# Fitting a Minibinder to a Shewanella DUF4440 Protein

A methionine offers its flexible, oily side chain from a strand of the target, a DUF4440 domain-containing protein from Shewanella, in a site rich in charged residues.

Target sequence: MRQTIIELELALLSPEVRCDANVLDELIHADFLEVGATGMSFGKPEVLARLPKEKPPAFKISDMQYRLLSENLAQLNYRACFKPVNEVDKRYSLRTSLWKCDGGRWQMIYHQGTPCAPFF

Starting 73-residue minibinder: GLTQEELEEMAENVDKQLKEKGITKDQFYDARAILDAEDEDFSELSEEQLKYVKDVYEILKENNAFKYFKGDL

Here is the predicted structure of the unmutated complex.
């Protein structure tokens, strides 16, 4: 279960999955919520509109932590960095994701990136 | 970076301007995805899409908001 949830997160961050709207639709829960830097919330419609069209970020992931909160709810916390297109500097963040199991299918129901100082 | 007060003011201005143009959340998400697209191919957009894509572009540019109005995933 731990490895399965971690592999699902990494798949969502990968170029192969991000360009495939059908796979995204399967992995993102209908009630998905993300909170951005301005305090605005984003849902599944924003993910399905944005990810397949944008240039895939080359995420580098480290310090993956897993917590099973209930039999049907898992939490991931990790460090991410990537270099945005047309920017000199990398962006660093601490990420939180929740995965929910409904009817034997795990789907991401929450994501949040907190900008942070560079890490080594 | 912007202070919390500056971020809130920018978000309120963008939201107000989107409402004044009659731009729905779904239209905003579609416009944002088109503007951020790798290929930037506008040739297959409908007349309606071209209008709200242009309006969203101008609103984000005026408010220096391109960095902020999308998810992090």
């Amino acid at each position: 279960m731990r490895q399965t949830i971690i592999e699902l997160e990494l798949a969502l961050l990968s170029p192969e999955v991000r360009c495939d709207a059908n796979v995204l639709d399967e992995l993102i829960h209908a009630d998905f919520l993300e909170v951005g830097a301005t305090g605005m919330s984003f849902g599944k419609p924003e993910v399905l509109a944005r990810l397949p069209k944008e240039k895939p970020p080359a995420f580098k992931i480290s310090d993956m932590q897993y917590r099973l909160l209930s039999e049907n709810l898992a939490q991931l916390n990790y460090r991410a960095c990537f270099k945005p297109v047309n920017e000199v500097d990398k962006r660093y963040s601490l990420r939180t994701s929740l995965w929910k199991c409904d009817g034997g299918r795990w789907q991401m129901i929450y994501h949040q990136g907190t900008p942070c100082a560079p890490f080594f | 970076g912007l202070t919390q007060e500056e971020l809130e003011e920018m978000a309120e201005n963008v939201d107000k301007q989107l409402k004044e143009k009659g731009i729905t959340k779904d239209q905003f998400y579609d416009a944002r995805a088109i503007l951020d697209a790798e290929d930037e191919d506008f040739s297959e957009l409908s007349e309606e899409q071209l209008k709200y894509v242009k309006d969203v572009y101008e609103i984000l540019k005026e408010n220096n908001a391109f960095k902020y109005f999308k998810g992090d995933l």

Every structure and effect on binding here comes from computation, not experiment. Each variant is made from the running best, initially the starting design. Mutated residues belong to the binder, and the residues they touch to the target.

## 1. Asp30Glu, Lys70Tyr

Problem: Asp30 in helix 2 salt-bridges Lys53, and Lys70 in the tail loop rests on Arg50. Do Asp30Glu and Lys70Tyr undermine what the design already does well?

Solution: No, they are predicted to build on it, and both carry forward. The binder shifts: Glu30 touches Lys53 without the bridge, and Tyr70 grazes Gly36 and Phe42. The gain may be indirect, since binder Lys25 now bridges to Glu46.

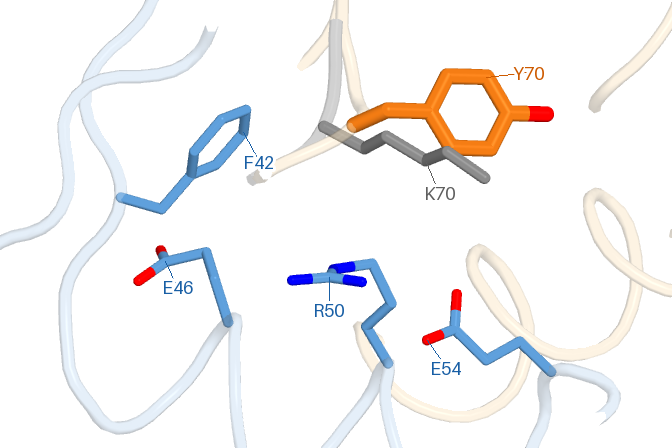
Lys70Tyr, old side chain gray and new orange, with target Phe42, Glu46, Arg50 and Glu54 in blue. Only one of the repeated predictions is pictured each time, with dashes for its possible hydrogen bonds; the description keeps to bonds found in a majority of the models.

## 2. Tyr68Gln, Phe69Val

Problem: In helix 4, Tyr68 lies against Thr38 and Met40, and Phe69 against Met40. Would swapping the running best for the Tyr68Gln, Phe69Val variant improve binding?

Solution: No, a large predicted setback, with no reliable placement. Losing both rings probably uncovers Met40.

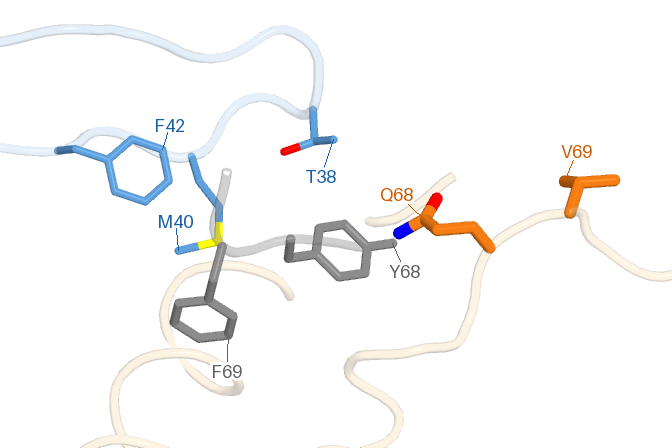
Tyr68Gln and Phe69Val laid onto the earlier pose, with target Thr38, Met40 and Phe42.

## 3. Glu30Asp, Arg32Leu

Problem: In helix 2, Glu30 touches Lys53, while Arg32 has no lasting partner. True or false: Glu30Asp with Arg32Leu changes binding very little.

Solution: False; predicted binding improves, and both are kept. Asp30 still touches Lys53, Leu32 stays unengaged, and binder Ala11 reaches Met40. These contacts leave the gain largely unexplained.

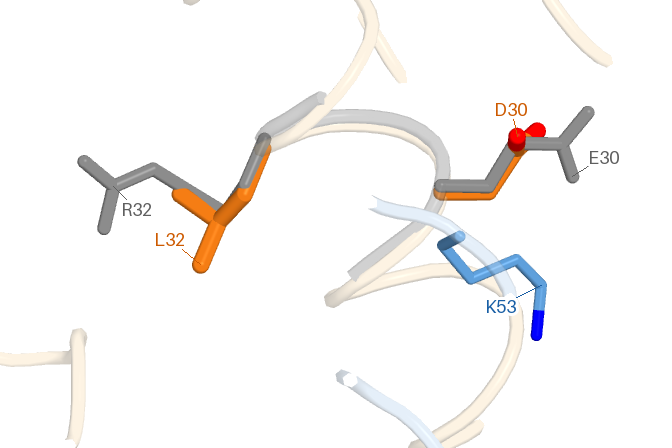
Glu30Asp and Arg32Leu, with target Lys53.

## 4. Asp26Glu, Ala33Pro, Asp39Glu

Problem: In helix 2, Asp26 salt-bridges Lys53 and Ala33 leans on it; loop residue Asp39 has no steady contact. Does binding get worse or better with Asp26Glu, Ala33Pro and Asp39Glu?

Solution: Far better, by prediction, making this the running best. In a shifted pose, Glu26 meets Pro45 and hydrogen-bonds Glu46 through its own backbone, while Pro33 nestles against Arg50, Lys53 and Glu54. Glu39 remains free. Proline's ring plausibly suits the hydrocarbon stems of those charged side chains, though no mutation is tested alone.

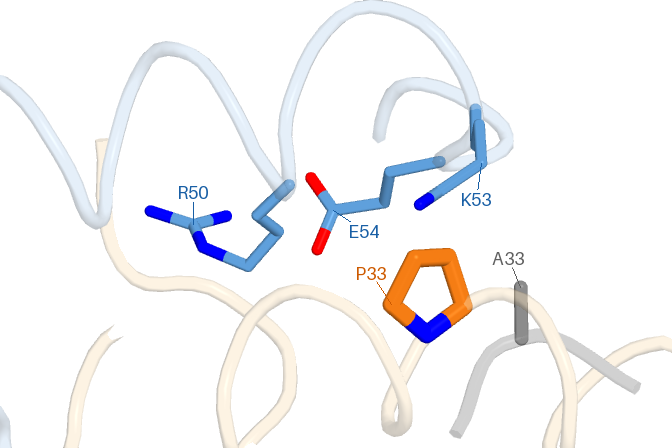
Ala33Pro, with target Arg50, Lys53 and Glu54.

## 5. Glu26Trp, Pro33Gln, Ile34Lys

Problem: Glu26 and Pro33 hold those contacts, and neighboring Ile34 presses on Lys53. Say what Glu26Trp, Pro33Gln and Ile34Lys do to the interaction.

Solution: They greatly loosen the modelled interaction, and no trustworthy pose emerges. Tryptophan may crowd Pro45, glutamine lacks proline's compact ring, and lysine may repel Lys53.

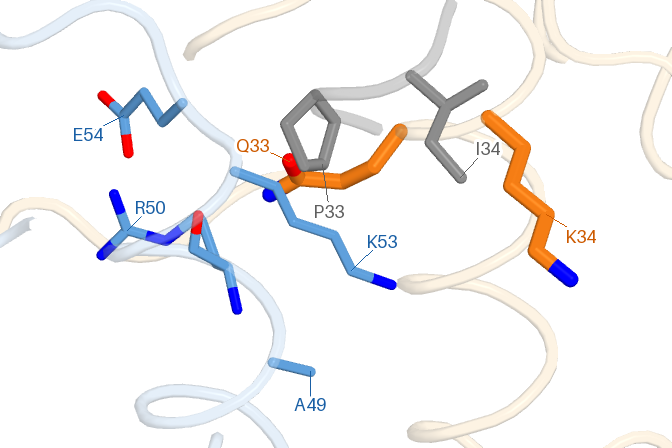
Pro33Gln and Ile34Lys, with target Ala49, Arg50, Lys53 and Glu54.

## 6. Tyr29Leu, Asp30Gln, Tyr68Ser

Problem: Tyr29 in helix 2 contacts Phe42, Glu46 and Arg50, Asp30 now salt-bridges Lys53, and Tyr68 brushes Thr38. Do Tyr29Leu, Asp30Gln and Tyr68Ser undermine the running best?

Solution: Yes, severely, in the prediction. The binder moves, Leu29 trades Arg50 for Met40, Gln30 disengages, and Ser68 still brushes Thr38. Losing the broad ring and the negative charge probably weakens helix 2's hold.

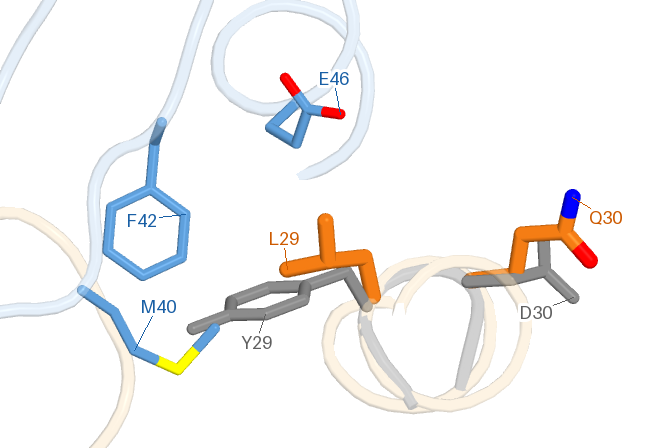
Tyr29Leu and Asp30Gln, the old binder laid onto the new pose, with target Met40, Phe42 and Glu46.

## 7. Lys25Glu, Glu26Gln

Problem: Lys25 in helix 2 hydrogen-bonds Ser41's backbone and lies along Glu46; Glu26 contacts Pro45 and Glu46. Would switching to Lys25Glu with Glu26Gln improve binding?

Solution: No, a large computed setback. The pose changes, and neither new residue keeps a steady contact. An acid at position 25 is likely repelled by Glu46.

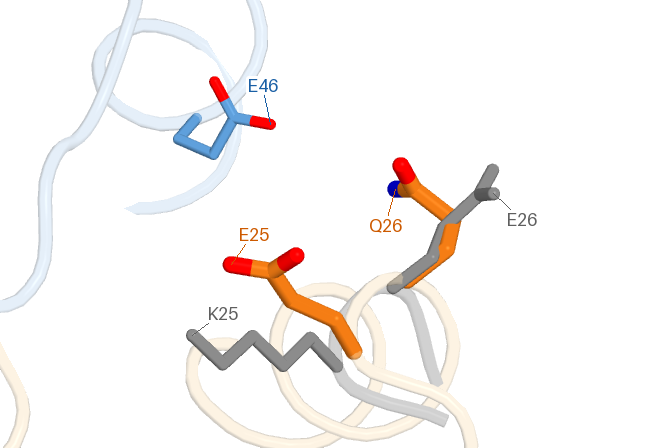
Lys25Glu and Glu26Gln, the old binder laid onto the new pose, with target Glu46.

## 8. Tyr29Phe, Lys67Ala

Problem: Tyr29 sits against Phe42, Glu46 and Arg50, and the backbone of Lys67 in helix 4 hydrogen-bonds Arg91. True or false: Tyr29Phe with Lys67Ala changes binding very little.

Solution: False; predicted binding deteriorates sharply, leaving the pose uncertain. The earlier contacts do not reveal whether the missing hydroxyl or the shortened lysine is responsible.

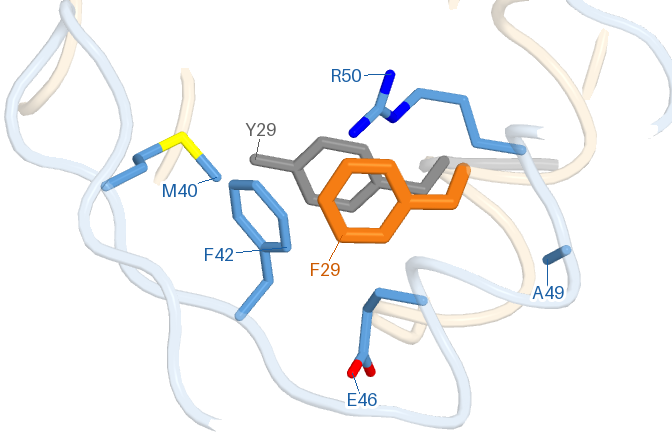
Tyr29Phe laid onto the earlier pose, with target Phe42, Glu46 and Arg50.

## 9. Ala11Lys, Ile34Asp

Problem: Ala11 in helix 1 fits against Thr38 and Met40, and Ile34 against Lys53. Is binding worse or better with Ala11Lys and Ile34Asp?

Solution: Far worse, the prediction says. Lys11 touches Met40 and salt-bridges Glu46, but the binder shifts, Asp34 is unengaged, and binder Lys25 loses Ser41. The new bridge apparently cannot repay the disturbed fit.

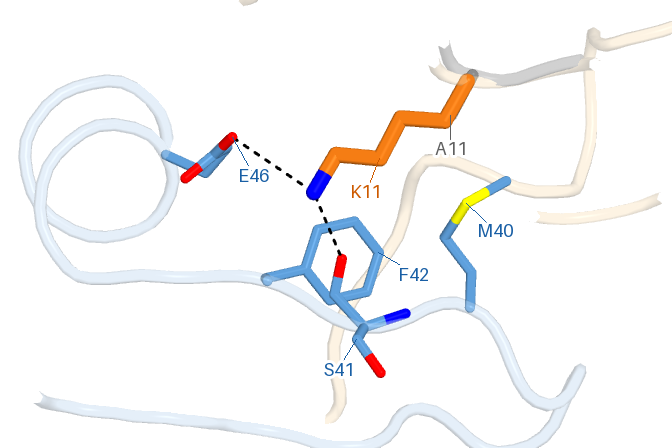
Ala11Lys, the old binder laid onto the new pose, with target Met40, Ser41, Phe42 and Glu46.

## 10. Lys25Tyr, Lys67Asp

Problem: Lys25 contacts Ser41 and Glu46, and Lys67's backbone holds Arg91. Say what Lys25Tyr and Lys67Asp do to the interaction.

Solution: They are expected to loosen it. Tyr25 rests on Met40 and Glu46 but forfeits the Ser41 hydrogen bond. Asp67 keeps the backbone bond while approaching similarly charged Glu87. Either change could contribute.

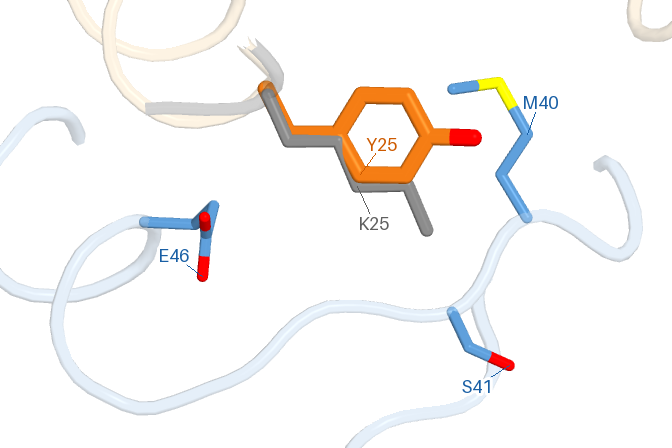
Lys25Tyr, with target Met40, Ser41 and Glu46.

## 11. Asp15Val, Leu73Trp

Problem: Asp15 in helix 1 skims Met40. Terminal Leu73 tucks against Phe32, Met108 and His111, its backbone hydrogen-bonding Arg18, Glu34 and Arg50. Do Asp15Val and Leu73Trp undermine the running best?

Solution: Yes, heavily, by prediction, and no convincing pose remains. Tryptophan is probably too large for leucine's pocket, although Val15 may share the blame.

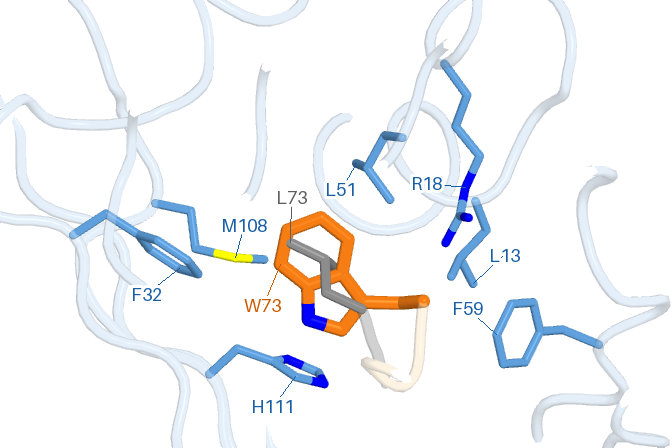
Leu73Trp, with target Arg18, Phe32, Met108 and His111.

## 12. Glu26Asn, Asp30Glu, Tyr70Glu

Problem: Glu26 touches Pro45 and Glu46, and Asp30 bridges to Lys53. Tyr70 now lies against Glu54, Pro57 and Phe82, hydrogen-bonding Lys55's backbone. Would adopting Glu26Asn, Asp30Glu and Tyr70Glu improve binding?

Solution: No, a predicted setback. Asn26 hydrogen-bonds Pro45's backbone, and Glu30 retains the bridge. Glu70 keeps Phe82 and salt-bridges Arg91, but sits near acidic Glu87. Losing tyrosine's wider packing and its Lys55 bond is a plausible cause.

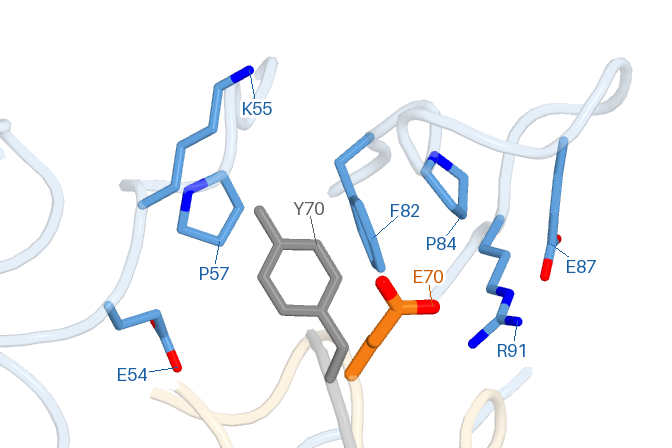
Tyr70Glu, with target Lys55, Pro57, Phe82, Glu87 and Arg91.

## 13. Lys25Arg, Lys67Glu

Problem: Lys25 engages Ser41 and Glu46, and Lys67's backbone engages Arg91. True or false: Lys25Arg with Lys67Glu changes binding very little.

Solution: True, as modelled, so the running best stays. Arg25 preserves lysine's charge and contacts and adds Met40. Glu67 gains a salt bridge to Arg91, perhaps offset by repulsion from Glu87.

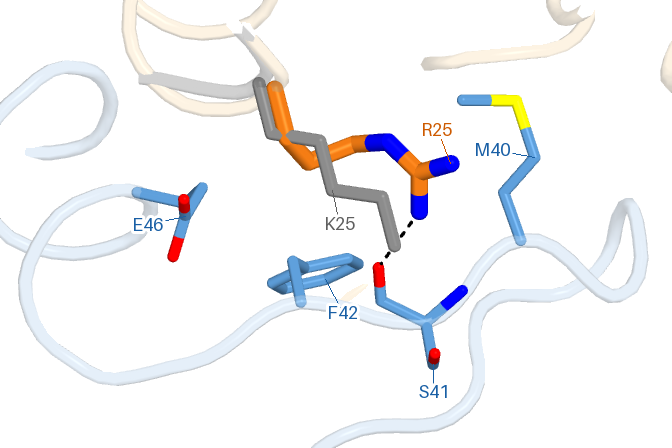
Lys25Arg, with target Met40, Ser41, Phe42 and Glu46.

## 14. Phe28Tyr, Lys67Arg

Problem: Phe28 in helix 2 covers Met40, and Lys67's backbone bonds to Arg91. Does binding get worse or better with Phe28Tyr and Lys67Arg?

Solution: Much worse, as computed, with no dependable placement. A hydroxyl may be unwelcome beside oily Met40, or arginine may crowd positively charged Arg91.

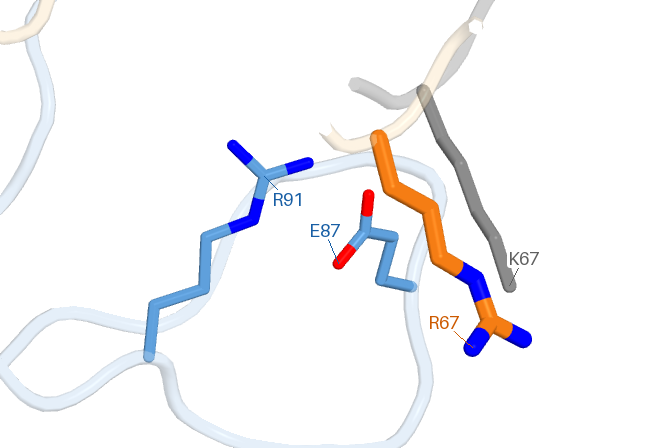
Lys67Arg, with target Glu87 and Arg91.

## 15. Gln4Tyr, Lys67Gln

Problem: Gln4 in helix 1 grazes Ala37, and Lys67 meets Arg91 through its backbone. Say what Gln4Tyr and Lys67Gln do to the interaction.

Solution: They are predicted to loosen it greatly. Tyr4 has no steady partner and binder Asp72 loses Phe42, yet Gln67 adds packing and a hydrogen bond with Arg91. The contacts do not explain so large a loss.

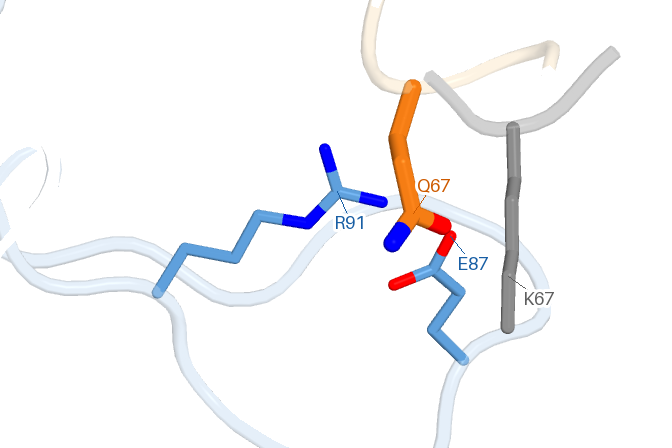
Lys67Gln, with target Glu87 and Arg91.

## 16. Asp30Arg, Tyr70Phe

Problem: Asp30 pairs with Lys53, and Tyr70 bonds to Lys55's backbone beside Pro57 and Phe82. Do Asp30Arg and Tyr70Phe undermine the running best?

Solution: Yes, predicted binding falls steeply, and the pose is unresolved. Arginine likely repels Lys53, and phenylalanine lacks the hydroxyl that reaches Lys55; their effects cannot be separated.

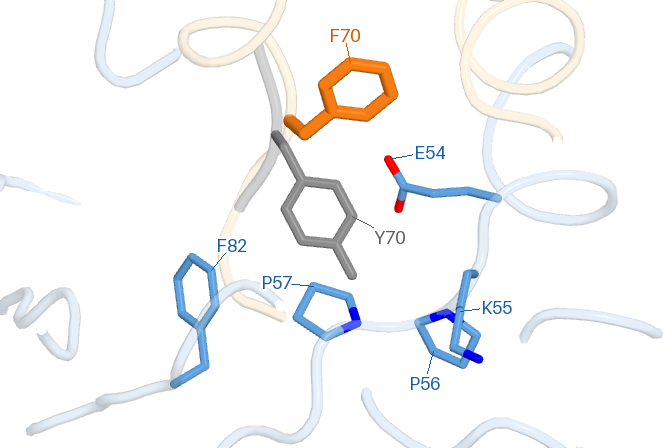
Tyr70Phe laid onto the earlier pose, with target Glu54, Lys55, Pro57 and Phe82.

## What this target wants

Variant 4 is the overall best, predicted to bind far better than the start. It carries Asp26Glu, Arg32Leu, Ala33Pro, Asp39Glu and Lys70Tyr.

Final sequence: GLTQEELEEMAENVDKQLKEKGITKEQFYDALPILDAEEEDFSELSEEQLKYVKDVYEILKENNAFKYFYGDL

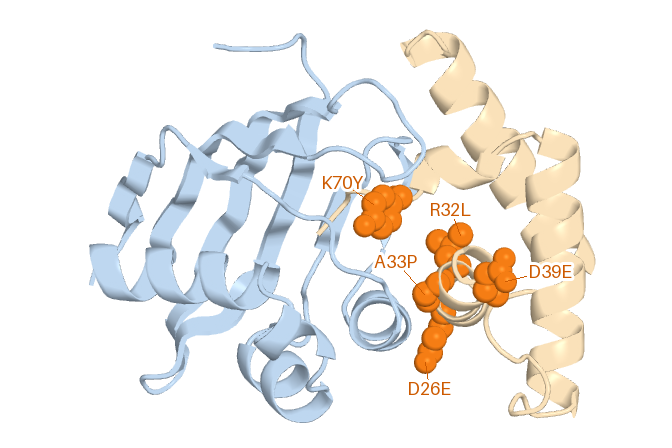
The final complex, target pale blue and binder pale orange, with side chains that differ from the start as orange spheres.

Because mutations come in groups, preferences at single positions are inferences. Along binder helix 2, the predictions favor lysine or arginine at 25 for target Ser41 and Glu46, glutamate at 26 against Pro45, and tyrosine at 29 against Phe42 and Arg50. Around target Lys53, they favor aspartate at 30 and nonpolar Pro33 and Ile34.

Target Met40 appears best covered by the binder's small Ala11 and aromatic Phe28 and Phe69. In the tail, the predictions favor Tyr70, with both ring and hydroxyl, and a pocket-sized Leu73.

They disfavor an acid at 25, a positive charge at 30, either charge at 34, extra bulk at 11 or 73, and stripping away the aromatic rings, even in exchange for a salt bridge.